# Substitutions in a minibinder against a Ferrovibrio PAS domain-containing protein

The starting design is an 80-residue minibinder whose three helices all touch its target, a PAS domain-containing protein from Ferrovibrio.

The target sequence, possibly one domain of the protein: MSPPAHWSLPDGANGDPAFARLHQFWLGKCKNGLLPARSDIDVLEIPRDLLRDIALLEVEAQPDGKRRYRIRLFGSALAAMTGADETGRYYDETVPTAGYAVLQQHLDRAVSEARPMFFASPSAAPGRGFLYFGRFGLPLAADGRSVDMILALVRPLPNPDPQPDLELRLADLG

The starting design: MIDKDKILKKIIKQLKELKKKAEEGNIEKLEDIEERLKYLYNTYMRLDASGKISEERIKEYYDEVRDLVKAILDLIEANQ

Co-folded model of the target and the binder:
Amino acid sequence: MSPPAHWSLPDGANGDPAFARLHQFWLGKCKNGLLPARSDIDVLEIPRDLLRDIALLEVEAQPDGKRRYRIRLFGSALAAMTGADETGRYYDETVPTAGYAVLQQHLDRAVSEARPMFFASPSAAPGRGFLYFGRFGLPLAADGRSVDMILALVRPLPNPDPQPDLELRLADLG
Amino acid sequence: MIDKDKILKKIIKQLKELKKKAEEGNIEKLEDIEERLKYLYNTYMRLDASGKISEERIKEYYDEVRDLVKAILDLIEANQ
């Protein structure tokens, strides 16, 4: 039986094969049309080269019907990107408000639609905006249905801003 | 014919040299160091699997490049 179409790898996630690798790992944990629980995710089964780029986000419902995302695991490469280990903090506390709004929209959609999410954006960290990242999130649910965590993978991507002629730069360095 | 493996090795070497320059704490050179850092990093990120270099070979340096970039950025910030 084929998995649901809305669980396919999102468009745009082709910039690094790591996204497809984590996606396949996650699909292999989906059983009988149900989302995997956090307890189904064994860190030792995730490829070692991705572990520094992994985060686990806990979904917390708020009284007003909105959501907050608490960081439960924060890979060392992600800590380097933000300048600090943010484990235990809410994601909205670590990113400027304007930068967080887009991220929140994508996370909220992944939760409400129980589907993978992807988007690419620069680092919001001061002085680090030349760093550009693909941000991939996979829903988890203890009961198989109600998303309560996001397994996230964040990988550097080439900044889409105009660049000098690449071949000229390669010749200079070669 | 562009030798991308040679370029990859040169980028790594130059990032290490740039870190040493940043460690010297010369405030007058910080803008040049940052400009060179961005040039090297953006070039690394645009290397593709062609010309006898594999994606695996490029990604082999992923952690080292990120660690060097972070270290240089931290040094620039500390010296301003």
């Amino acid at each position: 039986m084929s998995p649901p179409a809305h669980w396919s790898l999102p468009d745009g996630a082709n910039g690094d094969p790591a996204f497809a690798r984590l996606h396949q790992f996650w699909l292999g944990k989906c059983k009988n049309g149900l989302l995997p629980a956090r307890s189904d995710i064994d860190v030792l089964e995730i490829p070692r080269d991705l572990l520094r780029d992994i985060a686990l986000l806990e979904v917390e419902a708020q009284p007003d019907g909105k959501r907050r995302y608490r960081i439960r695991l924060f890979g060392s490469a992600l800590a380097a990107m933000t300048g600090a280990d943010e484990t235990g903090r809410y994601y909205d506390e670590t990113v400027p408000t304007a930068g967080y709004a887009v991220l929140q929209q994508h996370l909220d959609r992944a939760v409400s639609e129980a589907r993978p999410m992807f988007f690419a954006s620069p680092s919001a960290a001061p002085g680090r905006g030349f760093l550009y990242f693909g941000r991939f999130g996979l829903p988890l649910a203890a009961d198989g249905r109600s998303v309560d965590m996001i397994l996230a993978l964040v990988r550097p991507l080439p900044n889409p801003d105009p660049q000098p002629d690449l071949e000229l730069r390669l010749a200079d360095l070669g | 014919m562009i030798d991308k493996d040679k370029i990859l090795k040169k980028i790594i070497k130059q990032l290490k040299e740039l870190k040493k320059k940043a460690e010297e704490g010369n405030i007058e050179k910080l803008e040049d160091i940052e400009e060179r850092l961005k040039y090297l990093y953006n070039t690394y990120m645009r290397l593709d699997a062609s010309g006898k270099i594999s994606e695996e070979r490029i990604k082999e340096y992923y952690d080292e490049v990120r660690d060097l970039v972070k270290a240089i950025l931290d040094l620039i910030e500390a010296n301003q």

All structures and binding effects here are computational estimates that only experiments could confirm.

Helix 1 rests on the target's L170 and L173. Helix 2 runs across target F130 and L131, the stretch from P156 to Q163, and the helix bearing R169. Helix 3 meets a charged surface that includes target R52, D53, R128 and R155. Each candidate makes substitutions in the running best binder, initially this design, and is compared with it.

1. We begin with K4F and K38W together, and predicted binding is far weaker. Binder K4 has no lasting contact with the target, while K38 lies against target F130. A bulky tryptophan may fit poorly there, but the candidate cannot be placed reliably on the target, and either substitution could be responsible.

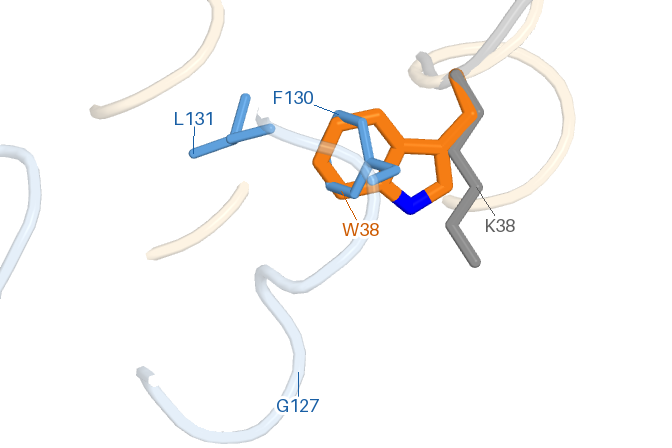
K38W, overlaid on the earlier pose, with the old side chain gray, the new one orange, and target G127, F130 and L131 blue. These views use one predicted model apiece and draw its polar contacts as dashes; the description keeps to bonds found in a majority of the models.

2. N42Q is expected to reduce affinity. Both amides, on helix 2, only graze target F130, Q163 and R169, so the local contacts offer little explanation. Farther away, binder K6 and I7 lose contacts at the target's C-terminal end, which may reflect a shift in how the binder sits.

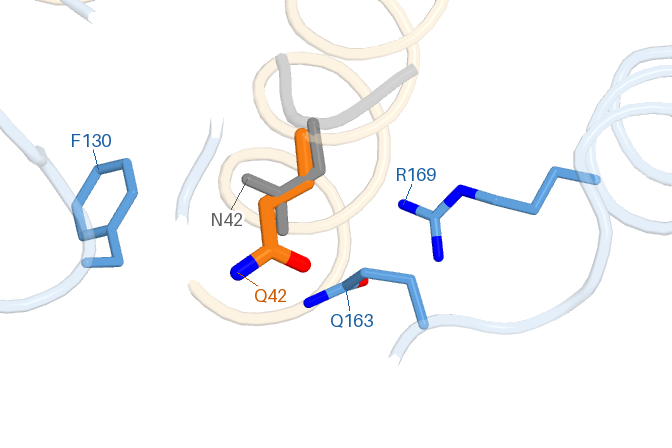
N42Q beside target F130, Q163 and R169.

3. The candidate with Y39W and M45W is expected to be a much weaker binder. In the running best, these helix 2 residues fit against separate patches: Y39 against target R169 and L173, and M45 against target P156, L157 and P158. With two tryptophans, no dependable arrangement of the complex emerges. Crowding is plausible, though we cannot say at which site.

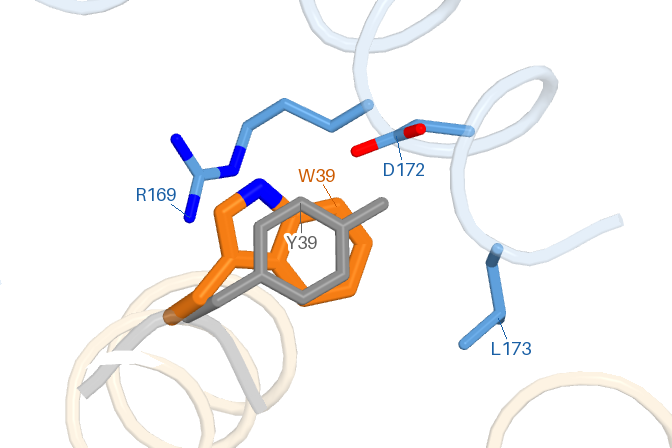
Y39W with target R169, D172 and L173.

4. Pairing K38Q with K70Y is predicted to destabilize the complex severely. The original lysines touch target F130 from helix 2 and target A80 from helix 3, respectively. The candidate's placement is too uncertain to tell us what their replacements do.

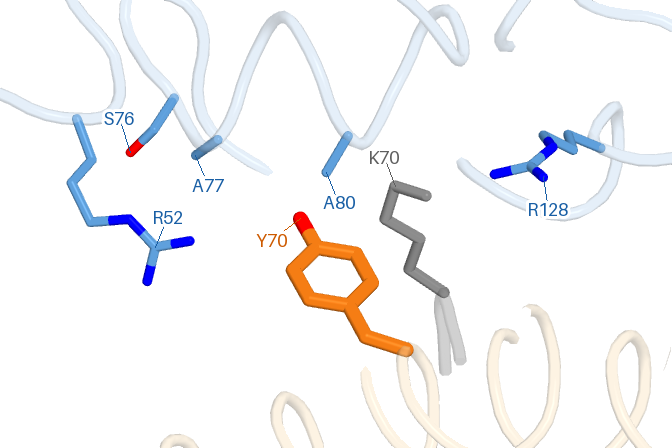
K70Y, overlaid on the earlier pose, near target R52, A77, A80 and R128.

5. With R36Q, predicted binding is weaker. The helix 2 arginine only brushes target L173, and the glutamine has no regular partner. The cost may be indirect: binder K6 and I7 let go of target G174, and binder R46 moves its hydrogen bond from the backbone of target N159 to that of P164.

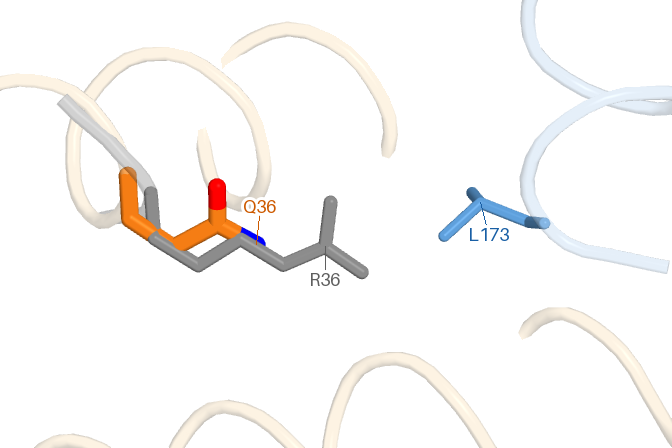
R36Q and target L173.

6. K70Y on its own leaves predicted binding about the same. The tyrosine keeps target A80 and adds M81, while helix 1 both gains and loses contacts. This suggests that candidate 4 suffers from K38Q, alone or in combination. The starting design remains the running best.

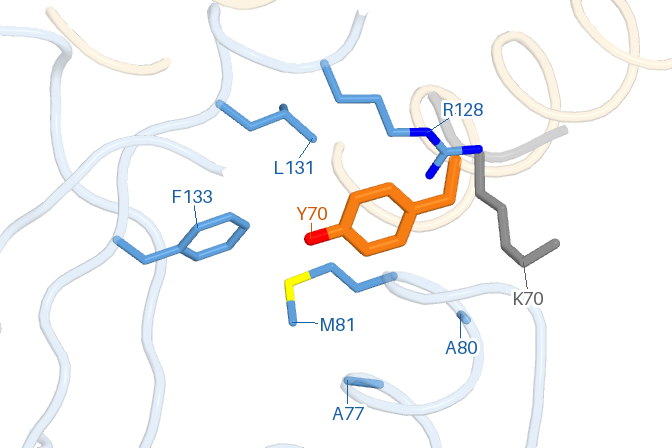
K70Y among target A77, A80, M81, R128, L131 and F133.

7. Together, R46D and Y62E are expected to enhance affinity. On helix 2, R46 hydrogen-bonds to the backbone of target N159 but holds its positive charge near target R169. Aspartate gives up that bond, stays against target L166 and forms a salt bridge with R169. On helix 3, Y62 leans on target R155 and P156, whereas glutamate pairs with the charge of R155, despite lying near target D53. Matching acids to arginines is the likely benefit, though we cannot divide the credit. Both substitutions enter the running best.

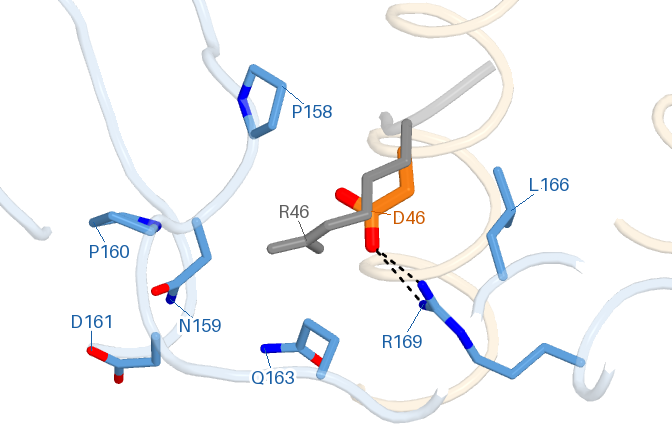
R46D with target N159, Q163, L166 and R169.

8. L73T makes no appreciable difference to expected affinity. Leucine, on helix 3, sits against target R128 and F130. Threonine keeps both neighbours and adds a hydrogen bond to R128, which perhaps just offsets its smaller nonpolar surface. The running best keeps leucine.

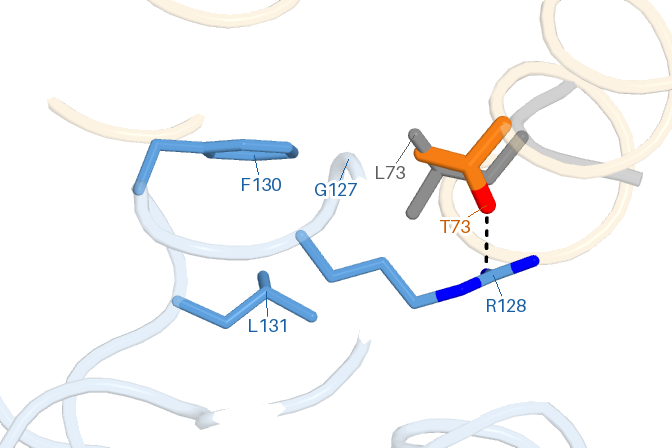
L73T beside target G127, R128, F130 and L131.

9. With N42H, predicted binding is essentially unchanged. In the running best, binder N42 now hydrogen-bonds to target Q163. Histidine exchanges that bond for broader contact with target F130, N159 and Q163, apparently an even trade, and is not carried forward.

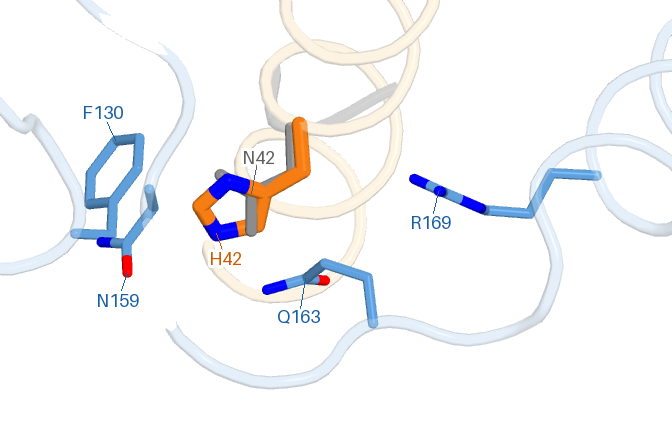
N42H among target F130, N159, Q163 and R169.

10. K70Y returns, now alongside D46 and E62, and is predicted to stabilize the complex. Where lysine touches only target A80, the ring covers A80, M81 and L131, a nonpolar patch suited to an aromatic side chain. The L131 contact is absent in candidate 6, which may explain why one substitution fares differently in two backgrounds. Y70 joins the running best.

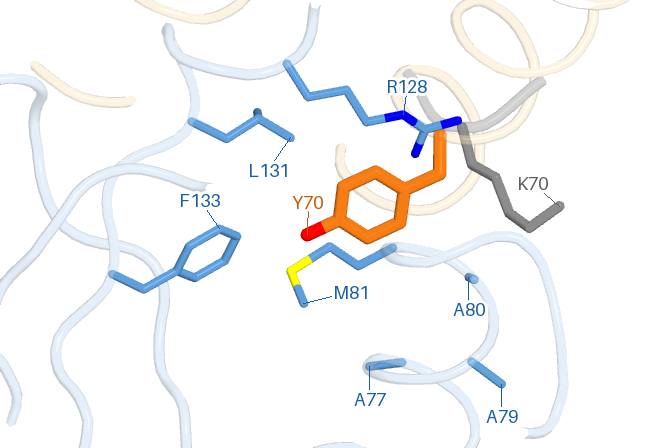
K70Y with target A77, A80, M81, R128, L131 and F133.

11. The Y41I candidate is expected to be a far weaker binder. From helix 2, tyrosine spans target F130 and L131, but the shorter, branched isoleucine reaches only F130. Binder Y70 loses target L131 as well, suggesting that the two tyrosines hold this loop together. Y41 stays.

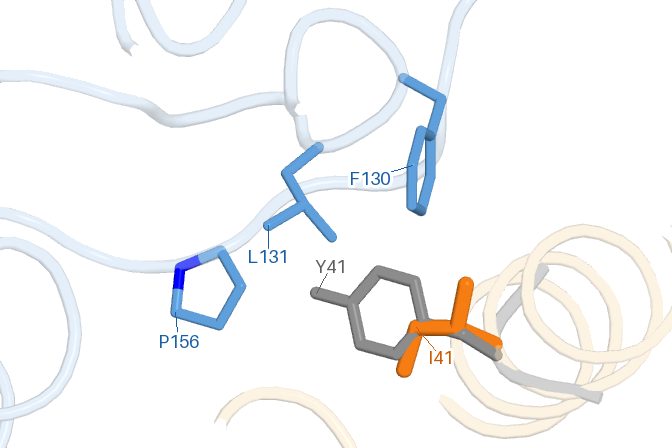
Y41I near target F130, L131 and P156.

12. After D67Y, expected affinity holds level. The helix 3 aspartate forms a salt bridge with target R52, while tyrosine finds no consistent contact. That bridge seems dispensable, perhaps because binder D63 also pairs with R52. The running best is unchanged.

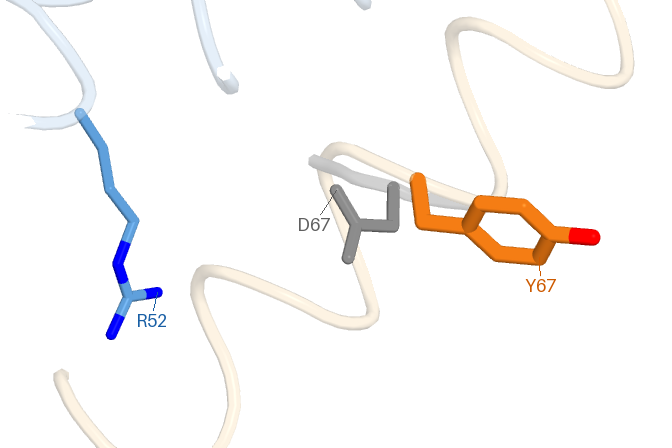
D67Y and target R52.

13. Combining L47S and D63E leaves predicted binding much as it is. Serine, on helix 2, gives up leucine's contact with target L170 and only skims L166. Glutamate, on helix 3, preserves the salt bridge to target R52. Other losses, including the bridge from binder K52 to target E167, carry no evident net cost, which the contacts do not explain. Neither substitution is kept.

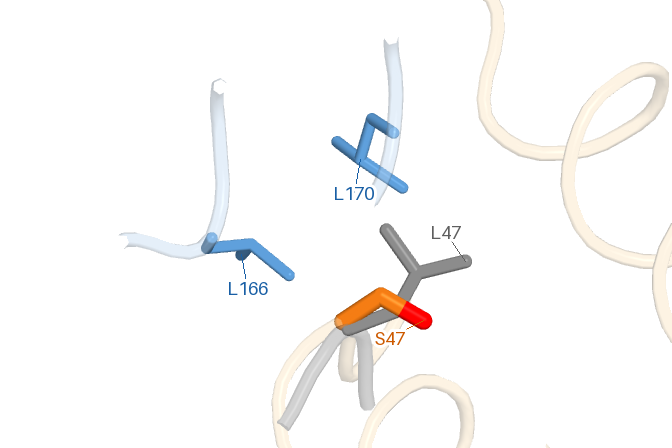
L47S with target L166 and L170.

14. With D48K, predicted binding is stronger. The helix 2 aspartate has no stable partner, whereas lysine reaches target D16 to form a salt bridge. It also approaches the positive charge of target R155, but binder K59 no longer sits near that arginine, nor binder E62 near target D53. A better overall balance of charge is the likely reason, and K48 enters the running best.

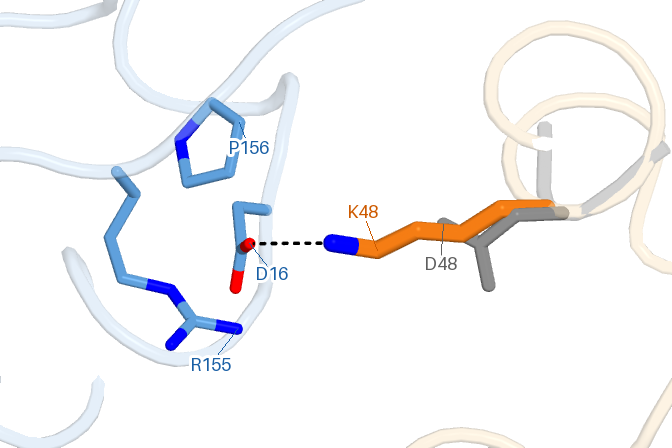
D48K beside target D16, R155 and P156.

15. Y41F with L73W is expected to reduce affinity. Without its hydroxyl, the ring at binder position 41 keeps target L131 but trades F130 for P156. Tryptophan retains leucine's contacts with target R128 and F130 and adds G127. The lost F130 contact or the added bulk could be the cause, and neither substitution is retained.

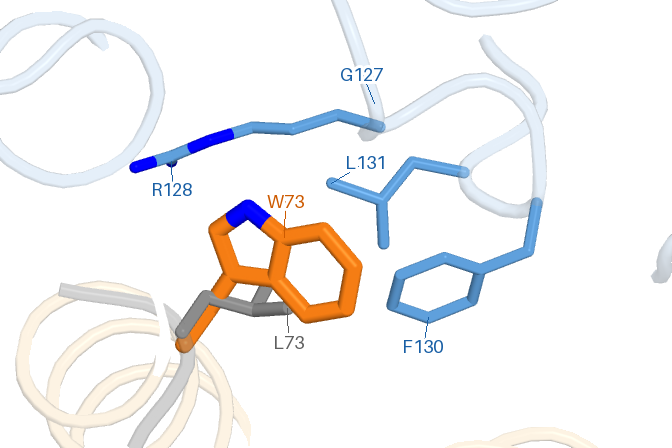
L73W with target G127, R128, F130 and L131.

The best design overall is candidate 14, carrying R46D, D48K, Y62E and K70Y. It is expected to be a much stronger binder than the starting design, and its interface is modelled with confidence.

Its sequence: MIDKDKILKKIIKQLKELKKKAEEGNIEKLEDIEERLKYLYNTYMDLKASGKISEERIKEYEDEVRDLVYAILDLIEANQ

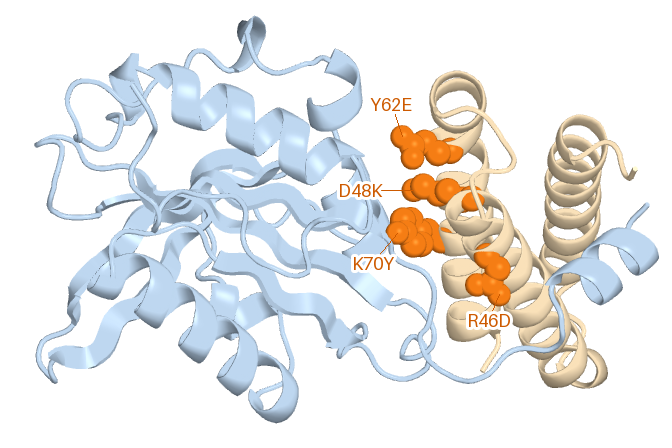
The whole final complex, with the target pale blue, the binder pale orange and the side chains that differ from the start as orange spheres.

So what does this target want from a binder? The predictions favor complementary charge: acids at binder positions 46 and 62, tested as a pair, facing target R169 and R155, and a lysine at 48 facing target D16. They also favor tyrosines at binder positions 41 and 70, covering target F130, L131, A80 and M81, although the gain at 70 appears only with the two acids in place. Around these, the modelled interface keeps binder I7, I11 and Y39 on target L173, and binder M45 on target P156 to P158.

The predictions argue against isoleucine at binder position 41, glutamine at 36 or 42, and probably replacing K38. Every candidate that adds tryptophan fares worse, though each carries two substitutions. Positions 47, 63, 67 and 73 tolerate some change without a predicted gain, so an extra contact is best judged by what it displaces and by the design around it.